Designing a nanobody against N-acetylmuramoyl-L-alanine amidase

Our target is an N-acetylmuramoyl-L-alanine amidase from Gammaproteobacteria: MTGIIIHCADTPNGRETTAADIDLWHGQRKPPFTRMQDACVGTGPWVGKGQHAVDLKHIGYHFVIRINGAVEVGRRLSETGAHCRGYNQKSIGICLAGTDKFTLEQWQSLKALVTGLQIKLNSLYKAELDVKGHRQLNSAKTCPGFDVPAWLENNRQPLPGHVLTLDNAQEKARES

Our starting binder is this nanobody, numbered sequentially along its chain: EVQLVESGGGLVQAGGSLRLSCVASGITLSDYLLAWYRQPPGNERDWVATILETFTAYADSVKGRFTVSRDNAKNTLYLQMNSLEPEDTATYYCWDVERQIWGQGTLVTVSS

Folding the sequences together gives this model.
Amino acid sequence: MTGIIIHCADTPNGRETTAADIDLWHGQRKPPFTRMQDACVGTGPWVGKGQHAVDLKHIGYHFVIRINGAVEVGRRLSETGAHCRGYNQKSIGICLAGTDKFTLEQWQSLKALVTGLQIKLNSLYKAELDVKGHRQLNSAKTCPGFDVPAWLENNRQPLPGHVLTLDNAQEKARES
Amino acid sequence: EVQLVESGGGLVQAGGSLRLSCVASGITLSDYLLAWYRQPPGNERDWVATILETFTAYADSVKGRFTVSRDNAKNTLYLQMNSLEPEDTATYYCWDVERQIWGQGTLVTVSS
């Protein structure tokens, strides 16, 4: 494990996108992304008392950050991802719902998640996990819609021009 | 058997404080990602706070008033809630995000 790769879902800014949505889309790929049977049990958001989350049979990311900042687990850290060709076996994939503008809650969760993963995993592996955007590793991509090196240099604070207000985004996104 | 059990909820007047606890049994709480969620009456479950190591993130509605923390020796996740408002009335759940295990919830009622 050598790095963290940041992605966006390439969905309309402010439209809710969950790990379950992404799992569905990854299962519709040709060929579909697949996981070991035991790996997918009990993943996804909880929807009520006594119910388990929807099993995520296809999702390629390790984490999804929803519009409201909630962090949902896709693949477990020990599981190889399906999110960046050539890097899946050695990296953690984090996906932000949206395209290039994210809520303050999403920025807050991204900072917390990336920093915490680096601290924990750098100590565990006695290594330095790098942090990159998908487009730094694939020039055909615009994902994650912002400059990850600039974000890192900005003390992992929200980048100007990439902030979405939650009130307006949530009201508009609930139409679907 | 793996369980997360929340406690510390109750009735409190606006402006008051409560400290919620979430105790894990049958597992060690994840070092990777732990969260608090809340479900207001008749509404969907909303994210409240996330903790990973010493780093934290909070929903805008609770920022500056709530503090998430953990005590690994006691296998316990905490949520300190200060300056409570009636809008904070909800059932509060702890969540081990890596293992996708929810607690049973603890009810917080904030009266005016």
């Amino acid at each position: 494990m050598t790095g963290i790769i940041i992605h966006c879902a390439d969905t309309p800014n402010g439209r809710e996108t969950t790990a379950a949505d992404i799992d569905l889309w990854h299962g519709q790929r040709k060929p579909p992304f697949t996981r070991m049977q035991d790996a997918c049990v009990g993943t996804g958001p909880w929807v009520g008392k006594g119910q388990h989350a929807v099993d995520l049979k296809h999702i390629g990311y390790h984490f999804v950050i929803r519009i409201n900042g909630a962090v949902e687990v896709g693949r477990r850290l020990s599981e190889t991802g399906a999110h960046c060709r050539g890097y899946n076996q050695k990296s953690i994939g984090i996906c932000l719902a949206g395209t290039d503008k994210f809520t303050l809650e999403q920025w807050q969760s991204l900072k917390a998640l990336v920093t915490g993963l680096q601290i924990k995993l750098n100590s565990l592996y006695k290594a330095e996990l790098d942090v990159k955007g998908h487009r730094q590793l694939n020039s055909a991509k615009t994902c994650p819609g912002f400059d990850v090196p600039a974000w890192l240099e900005n003390n992992r604070q929200p980048l100007p021009g990439h902030v979405l207000t939650l009130d307006n985004a949530q009201e508009k996104a609930r139409e679907s | 058997e793996v369980q997360l059990v929340e406690s510390g909820g109750g009735l409190v007047q606006a402006g008051g404080s409560l400290r919620l606890s979430c105790v894990a049994s049958g597992i060690t709480l994840s070092d990777y990602l732990l969260a608090w969620y809340r479900q207001p009456p008749g509404n969907e479950r909303d994210w409240v706070a996330t903790i990973l190591e010493t780093f934290t993130a909070y929903a805008d509605s609770v920022k500056g008033r709530f503090t998430v923390s953990r005590d690994n020796a006691k296998n316990t996740l905490y949520l300190q809630m200060n300056s409570l408002e009636p809008e904070d009335t909800a059932t509060y759940y702890c969540w081990d995000v890596e293992r996708q295990i929810w607690g049973q919830g603890t009810l917080v009622t904030v009266s005016s």

Every structure and outcome here comes from computation, and none has been measured.

We begin with E98->Y in the binder's CDR3, and the candidate ranks lower than the start. The glutamate only grazes target R76, yet with a bulky tyrosine the binder cannot be placed reliably. Losing a negative charge near that arginine may matter, but so faint a contact explains little.

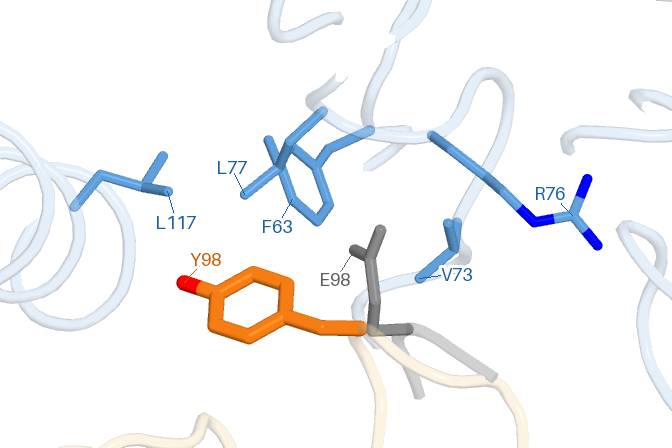
E98->Y near target V73 and R76, with the old side chain gray, the new one orange and target residues blue. Throughout, dashed lines are the polar contacts of just the one model drawn; the text goes by what most predictions agree on, which may be fewer bonds.

Back at the start, we pair F55->L in CDR2 with E98->V. This also ranks lower. The binder's F55 ring normally lies against A112 and T115 on a target helix. Leucine may cover that patch less well, though the new arrangement is uncertain and either mutation could be responsible.

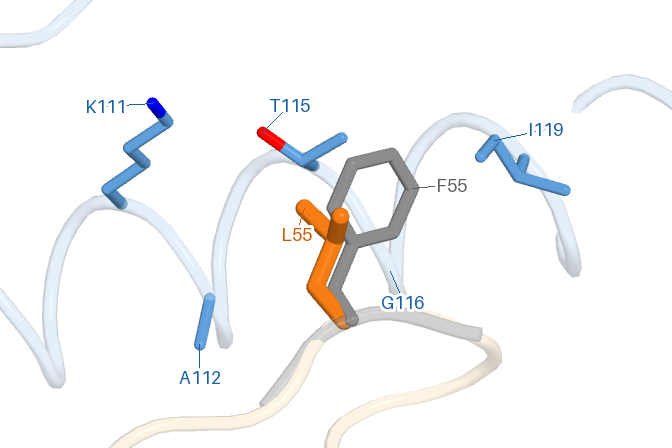
F55->L overlaid on the earlier pose, beside target A112 and T115.

Next, Y58->D in CDR2 with Q100->K in CDR3 ranks below the start. Binder Y58 brushes target Q108, and binder Q100 rests on target loop residue T43. Both neutral side chains become charged, and we have no dependable structure to show which is less welcome.

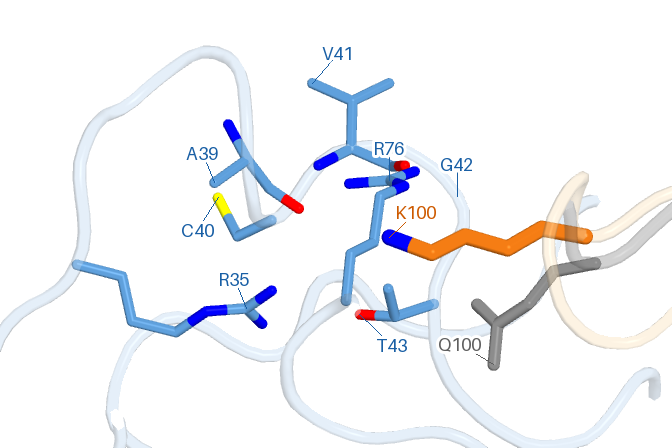
Q100->K overlaid on the earlier pose, near target R35, T43 and R76.

What about L29->F in CDR1 with F55->G? The candidate ranks lower, with no clear binding geometry. Binder L29 has no lasting target contact to lose, whereas glycine removes the whole ring from target A112 and T115. That makes position 55 a plausible cause, though the pair cannot prove it.

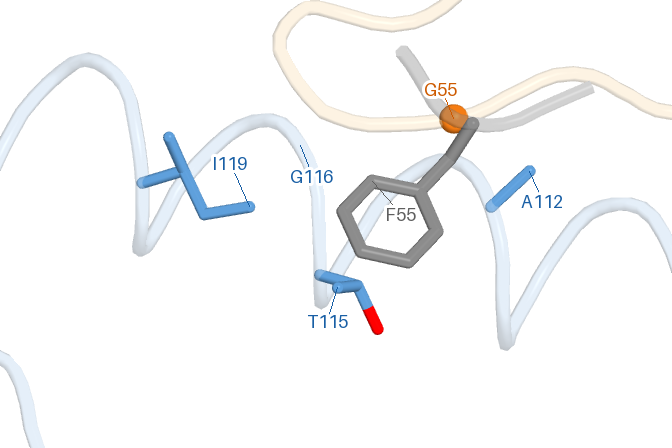
F55->G overlaid on the earlier pose, facing target A112, T115, G116 and I119.

Now we take F55->L alone, and it ranks lower than the start. This time the loss belongs to one mutation. The pose is uncertain, but leucine is hydrophobic too, so we can infer that target A112 and T115 favor the particular size and flat shape of phenylalanine.

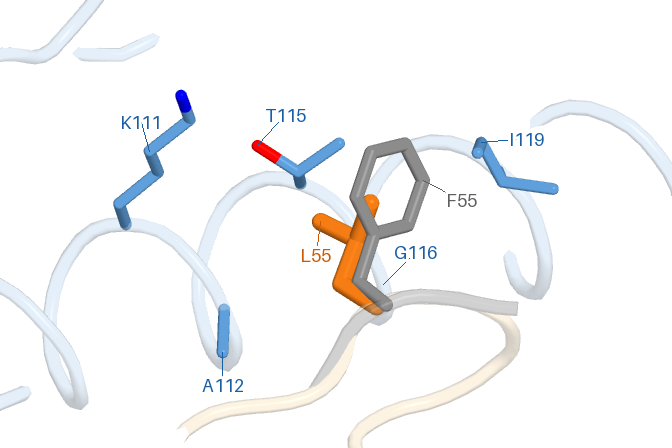
F55->L overlaid on the earlier pose, with target K111, A112 and T115.

Combining F55->T and A57->G in CDR2 gives a lower rank again. Threonine replaces the ring with a small polar group, and glycine removes the methyl that meets target Q108. Both probably thin the packing along the helix, although no convincing complex emerges to confirm it.

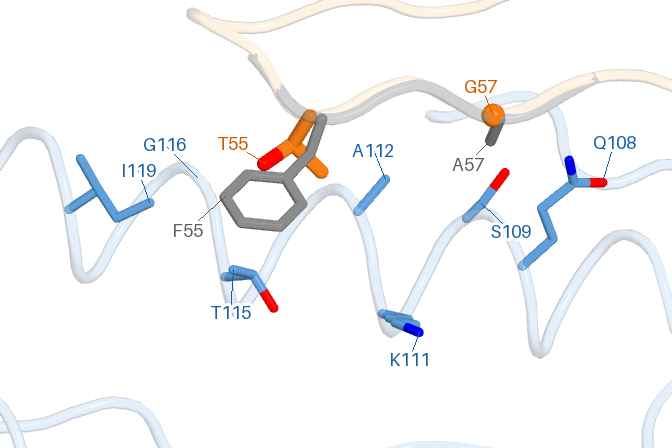
F55->T and A57->G overlaid on the earlier pose, along target Q108, A112 and T115.

With L33->V in CDR1 and Y58->T, we rank lower, so the start is still the running best. Binder L33 sits against F63 on a target strand, and the shorter valine may not reach it. The tyrosine near target Q108 goes too, and the doubtful placement leaves the two effects entangled.

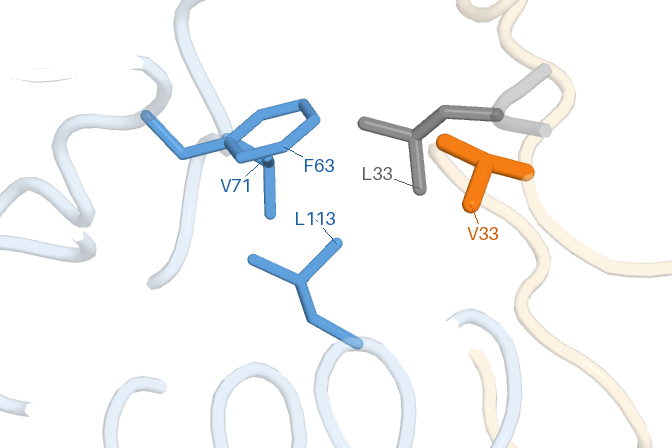
L33->V among target F63, V71 and L113.

The next candidate carries T56->G in CDR2 and Q100->R. It ranks far higher and becomes the running best. Binder R100 keeps the contact with target T43, adds V73, and hydrogen-bonds to the target backbone at V73 and G74, a job suited to its long reach and many donors.

Binder T56 had no steady contact, while G56 skims target Q108 and A112. The whole binder shifts, bringing its F55 onto target G116 and its A57 onto target S109. Glycine may let the loop settle closer, but we cannot divide the credit. Both mutations carry forward.

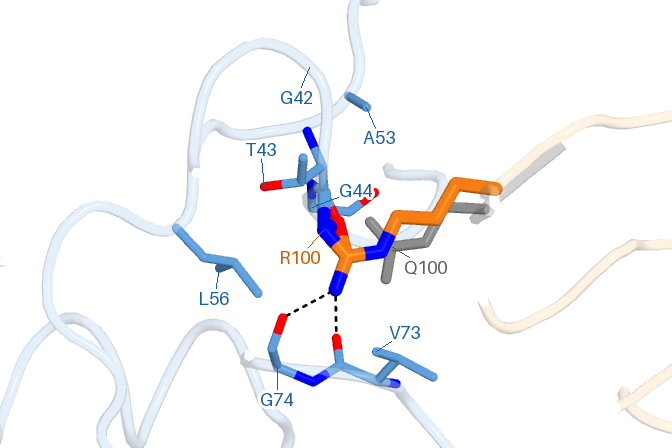
Q100->R with target T43, V73 and G74.

On this background, T54->E in CDR2 ranks far lower and is dropped. Neither side chain holds on to the target, so direct contacts don't explain it. The binder does move, however: its L52 leaves target G116, and its R100 loses the hydrogen bond to target G74. The cost may be indirect.

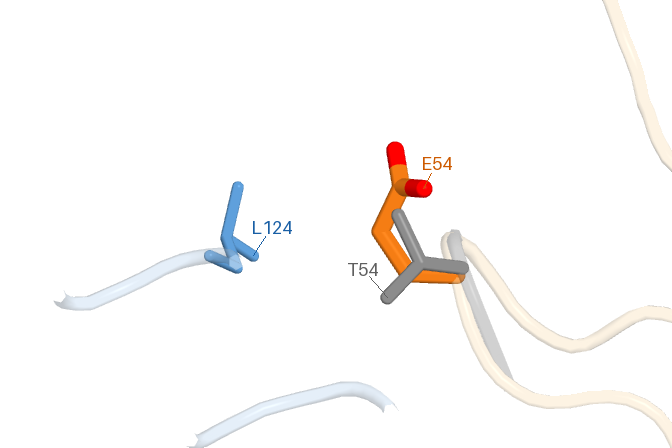
T54->E near target L124, with the old binder overlaid on the new pose.

Two CDR1 mutations, D31->P and L33->E, also rank far below the running best. Binder D31 lightly touches target K120, and proline removes its charge while constraining the backbone. Glutamate puts a charge where leucine met the hydrophobic target F63. Either could hurt, and the complex is too uncertain to say more.

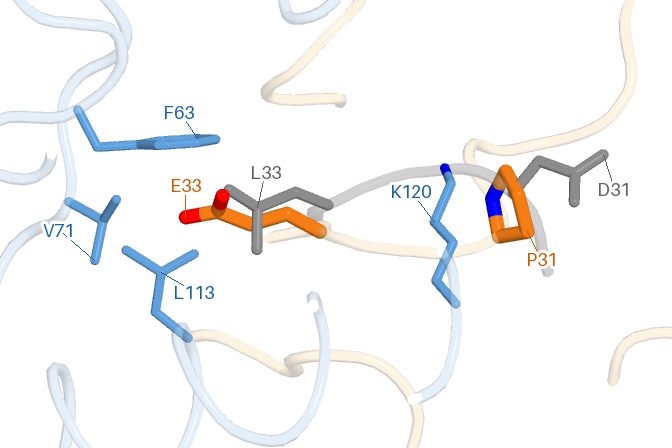
L33->E and D31->P overlaid on the earlier pose, near target F63 and K120.

Then come Y32->I in CDR1 and F55->W, which together rank far lower. Binder position 32 loses its slight touch on target K120. Where phenylalanine covered target A112, T115, G116 and I119, tryptophan covers K111, A112 and T115. A bigger ring seems to fit the helix differently, although the isoleucine may share the blame.

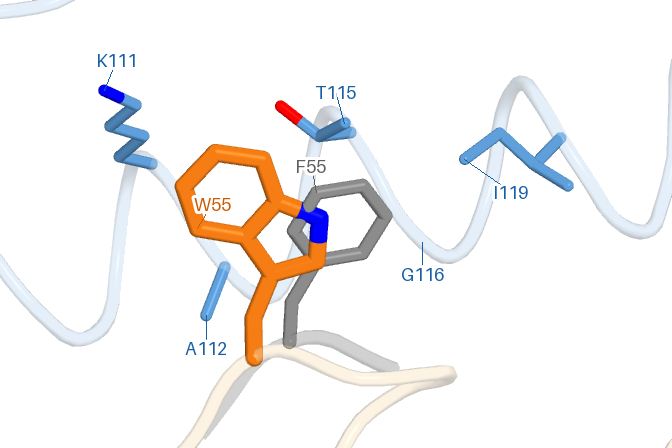
F55->W against target K111, A112, T115, G116 and I119.

A single CDR2 mutation, A59->R, ranks higher and joins the running best. Alanine hardly reached target E105, but arginine forms a salt bridge with it and leans on target N68. The close approach of binder D60 to target E105, two negative charges, also disappears. Better charge matching is the likely explanation.

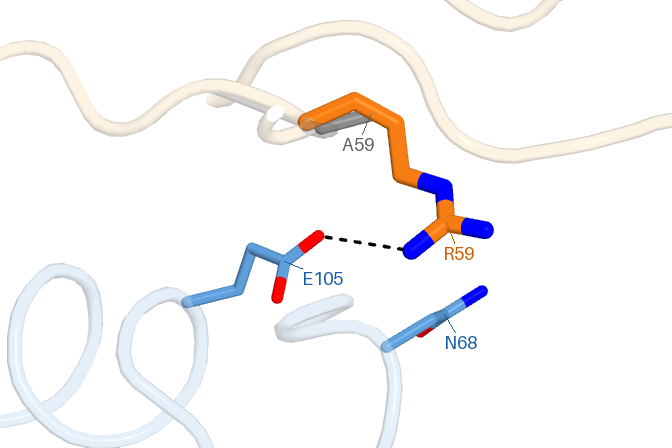
A59->R with target N68 and E105.

Adding Y58->F and E98->N sends the rank far lower and leaves the binding mode unresolved. Binder Y58 makes a backbone hydrogen bond to target Q108, which phenylalanine could in principle keep, and binder E98 only skims target V73. These contacts don't account for so large a drop.

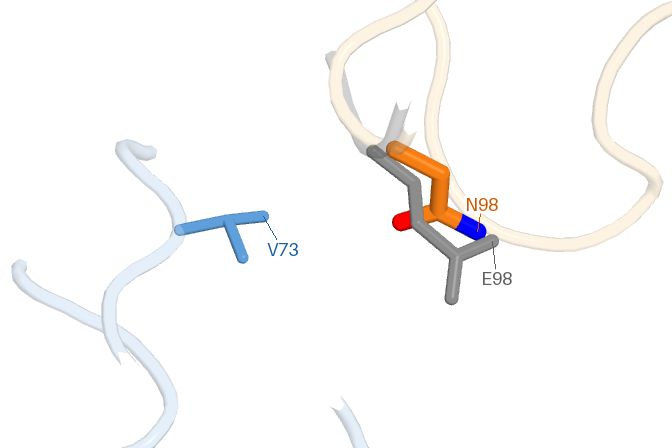
E98->N overlaid on the earlier pose, beside target V73.

A candidate with A57->L and R100->T likewise ranks far lower. Leucine may crowd the spot where alanine fits against target Q108 and S109, and threonine is probably too short for arginine's hydrogen bond to the target V73 backbone. Without a trustworthy pose, both remain inferences.

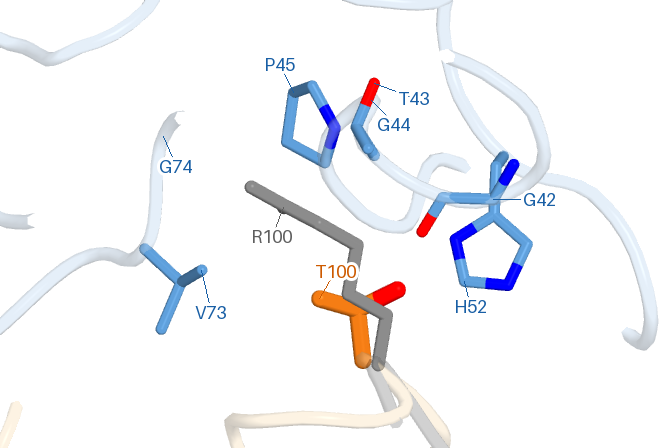
R100->T overlaid on the earlier pose, near target T43, V73 and G74.

Pair R100->T with F55->V instead, and the result ranks lower than the running best. Valine keeps target A112 and T115 but gives up G116 and I119. Threonine loses the hydrogen bond to target V73 and just grazes T43, while binder R59 comes off target N68. Both new side chains appear to lack reach.

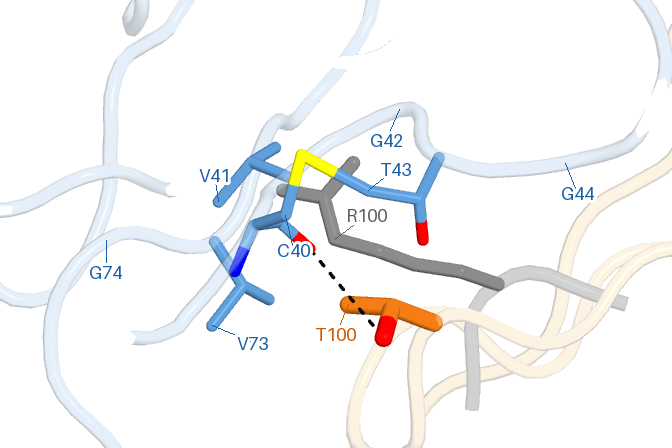
R100->T with target T43, V73 and G74.

Now consider E53->M with T54->E in CDR2. This ranks higher, and both enter the running best. Methionine keeps the glutamate's contact with target G116 and adds K120, whose long hydrocarbon stem suits a nonpolar partner. Binder L52 trades target G116 for A112, and binder D60 again approaches target E105.

Binder E54 still has no stable contact. Since that mutation alone ranked far lower, methionine is the likelier source of the gain, though the earlier background lacked R59.

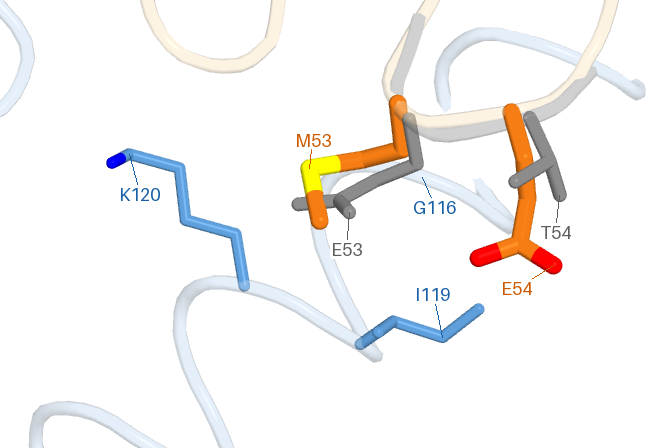
E53->M and T54->E near target G116, I119 and K120.

From there, L52->G with Y58->N, both in CDR2, ranks lower. Glycine gives up leucine's packing against target A112 and L113, and asparagine lacks the backbone hydrogen bond to target Q108. The binder shifts its Y32 and L33 onto target L113, but its L33, M53 and F55 lose target F63, K120 and G116, respectively. The new packing apparently fails to compensate.

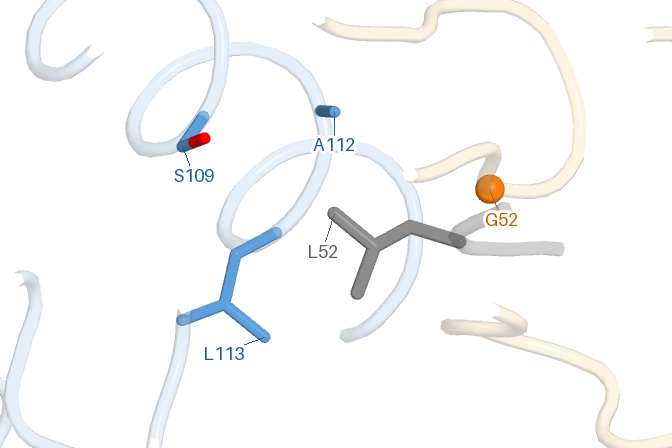
L52->G beside target S109, A112 and L113.

Our best design overall therefore carries E53->M, T54->E, T56->G, A59->R and Q100->R. It ranks far higher than the start, and its interface is confidently predicted.

Here is its sequence: EVQLVESGGGLVQAGGSLRLSCVASGITLSDYLLAWYRQPPGNERDWVATILMEFGAYRDSVKGRFTVSRDNAKNTLYLQMNSLEPEDTATYYCWDVERRIWGQGTLVTVSS

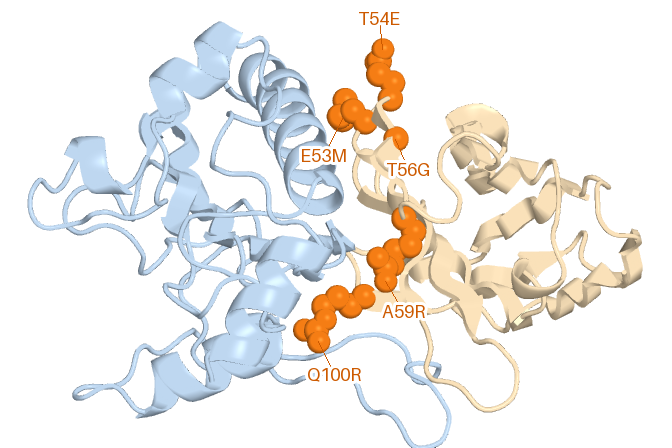
The final complex, with the target pale blue, the binder pale orange and side chains that differ from the start as orange spheres.

So what does this target want? The predictions favor hydrophobic packing along its helix: binder L52 on target A112 and L113, binder M53 on target G116 and K120, and binder F55 across target A112, T115, G116 and I119. Small residues at binder positions 56 and 57 seem to suit the close approach. Nearby, the binder's aromatic Y32 and aliphatic L33 cover target F63.

Around that core, the predictions favor complementary charges, with binder D31 at target K120 and binder R59 at target E105, plus a backbone hydrogen bond from binder Y58 to target Q108. They also lean toward arginine at binder position 100, although it is never tested alone and its hydrogen bonds are not among the final design's main contacts.

They argue against replacing the binder's F55, shortening its L52, shortening or charging its L33, enlarging its A57, or changing its Y58 or E98. Of those warnings, only F55->L and E98->Y rest on single mutations, so we should hold the others more loosely.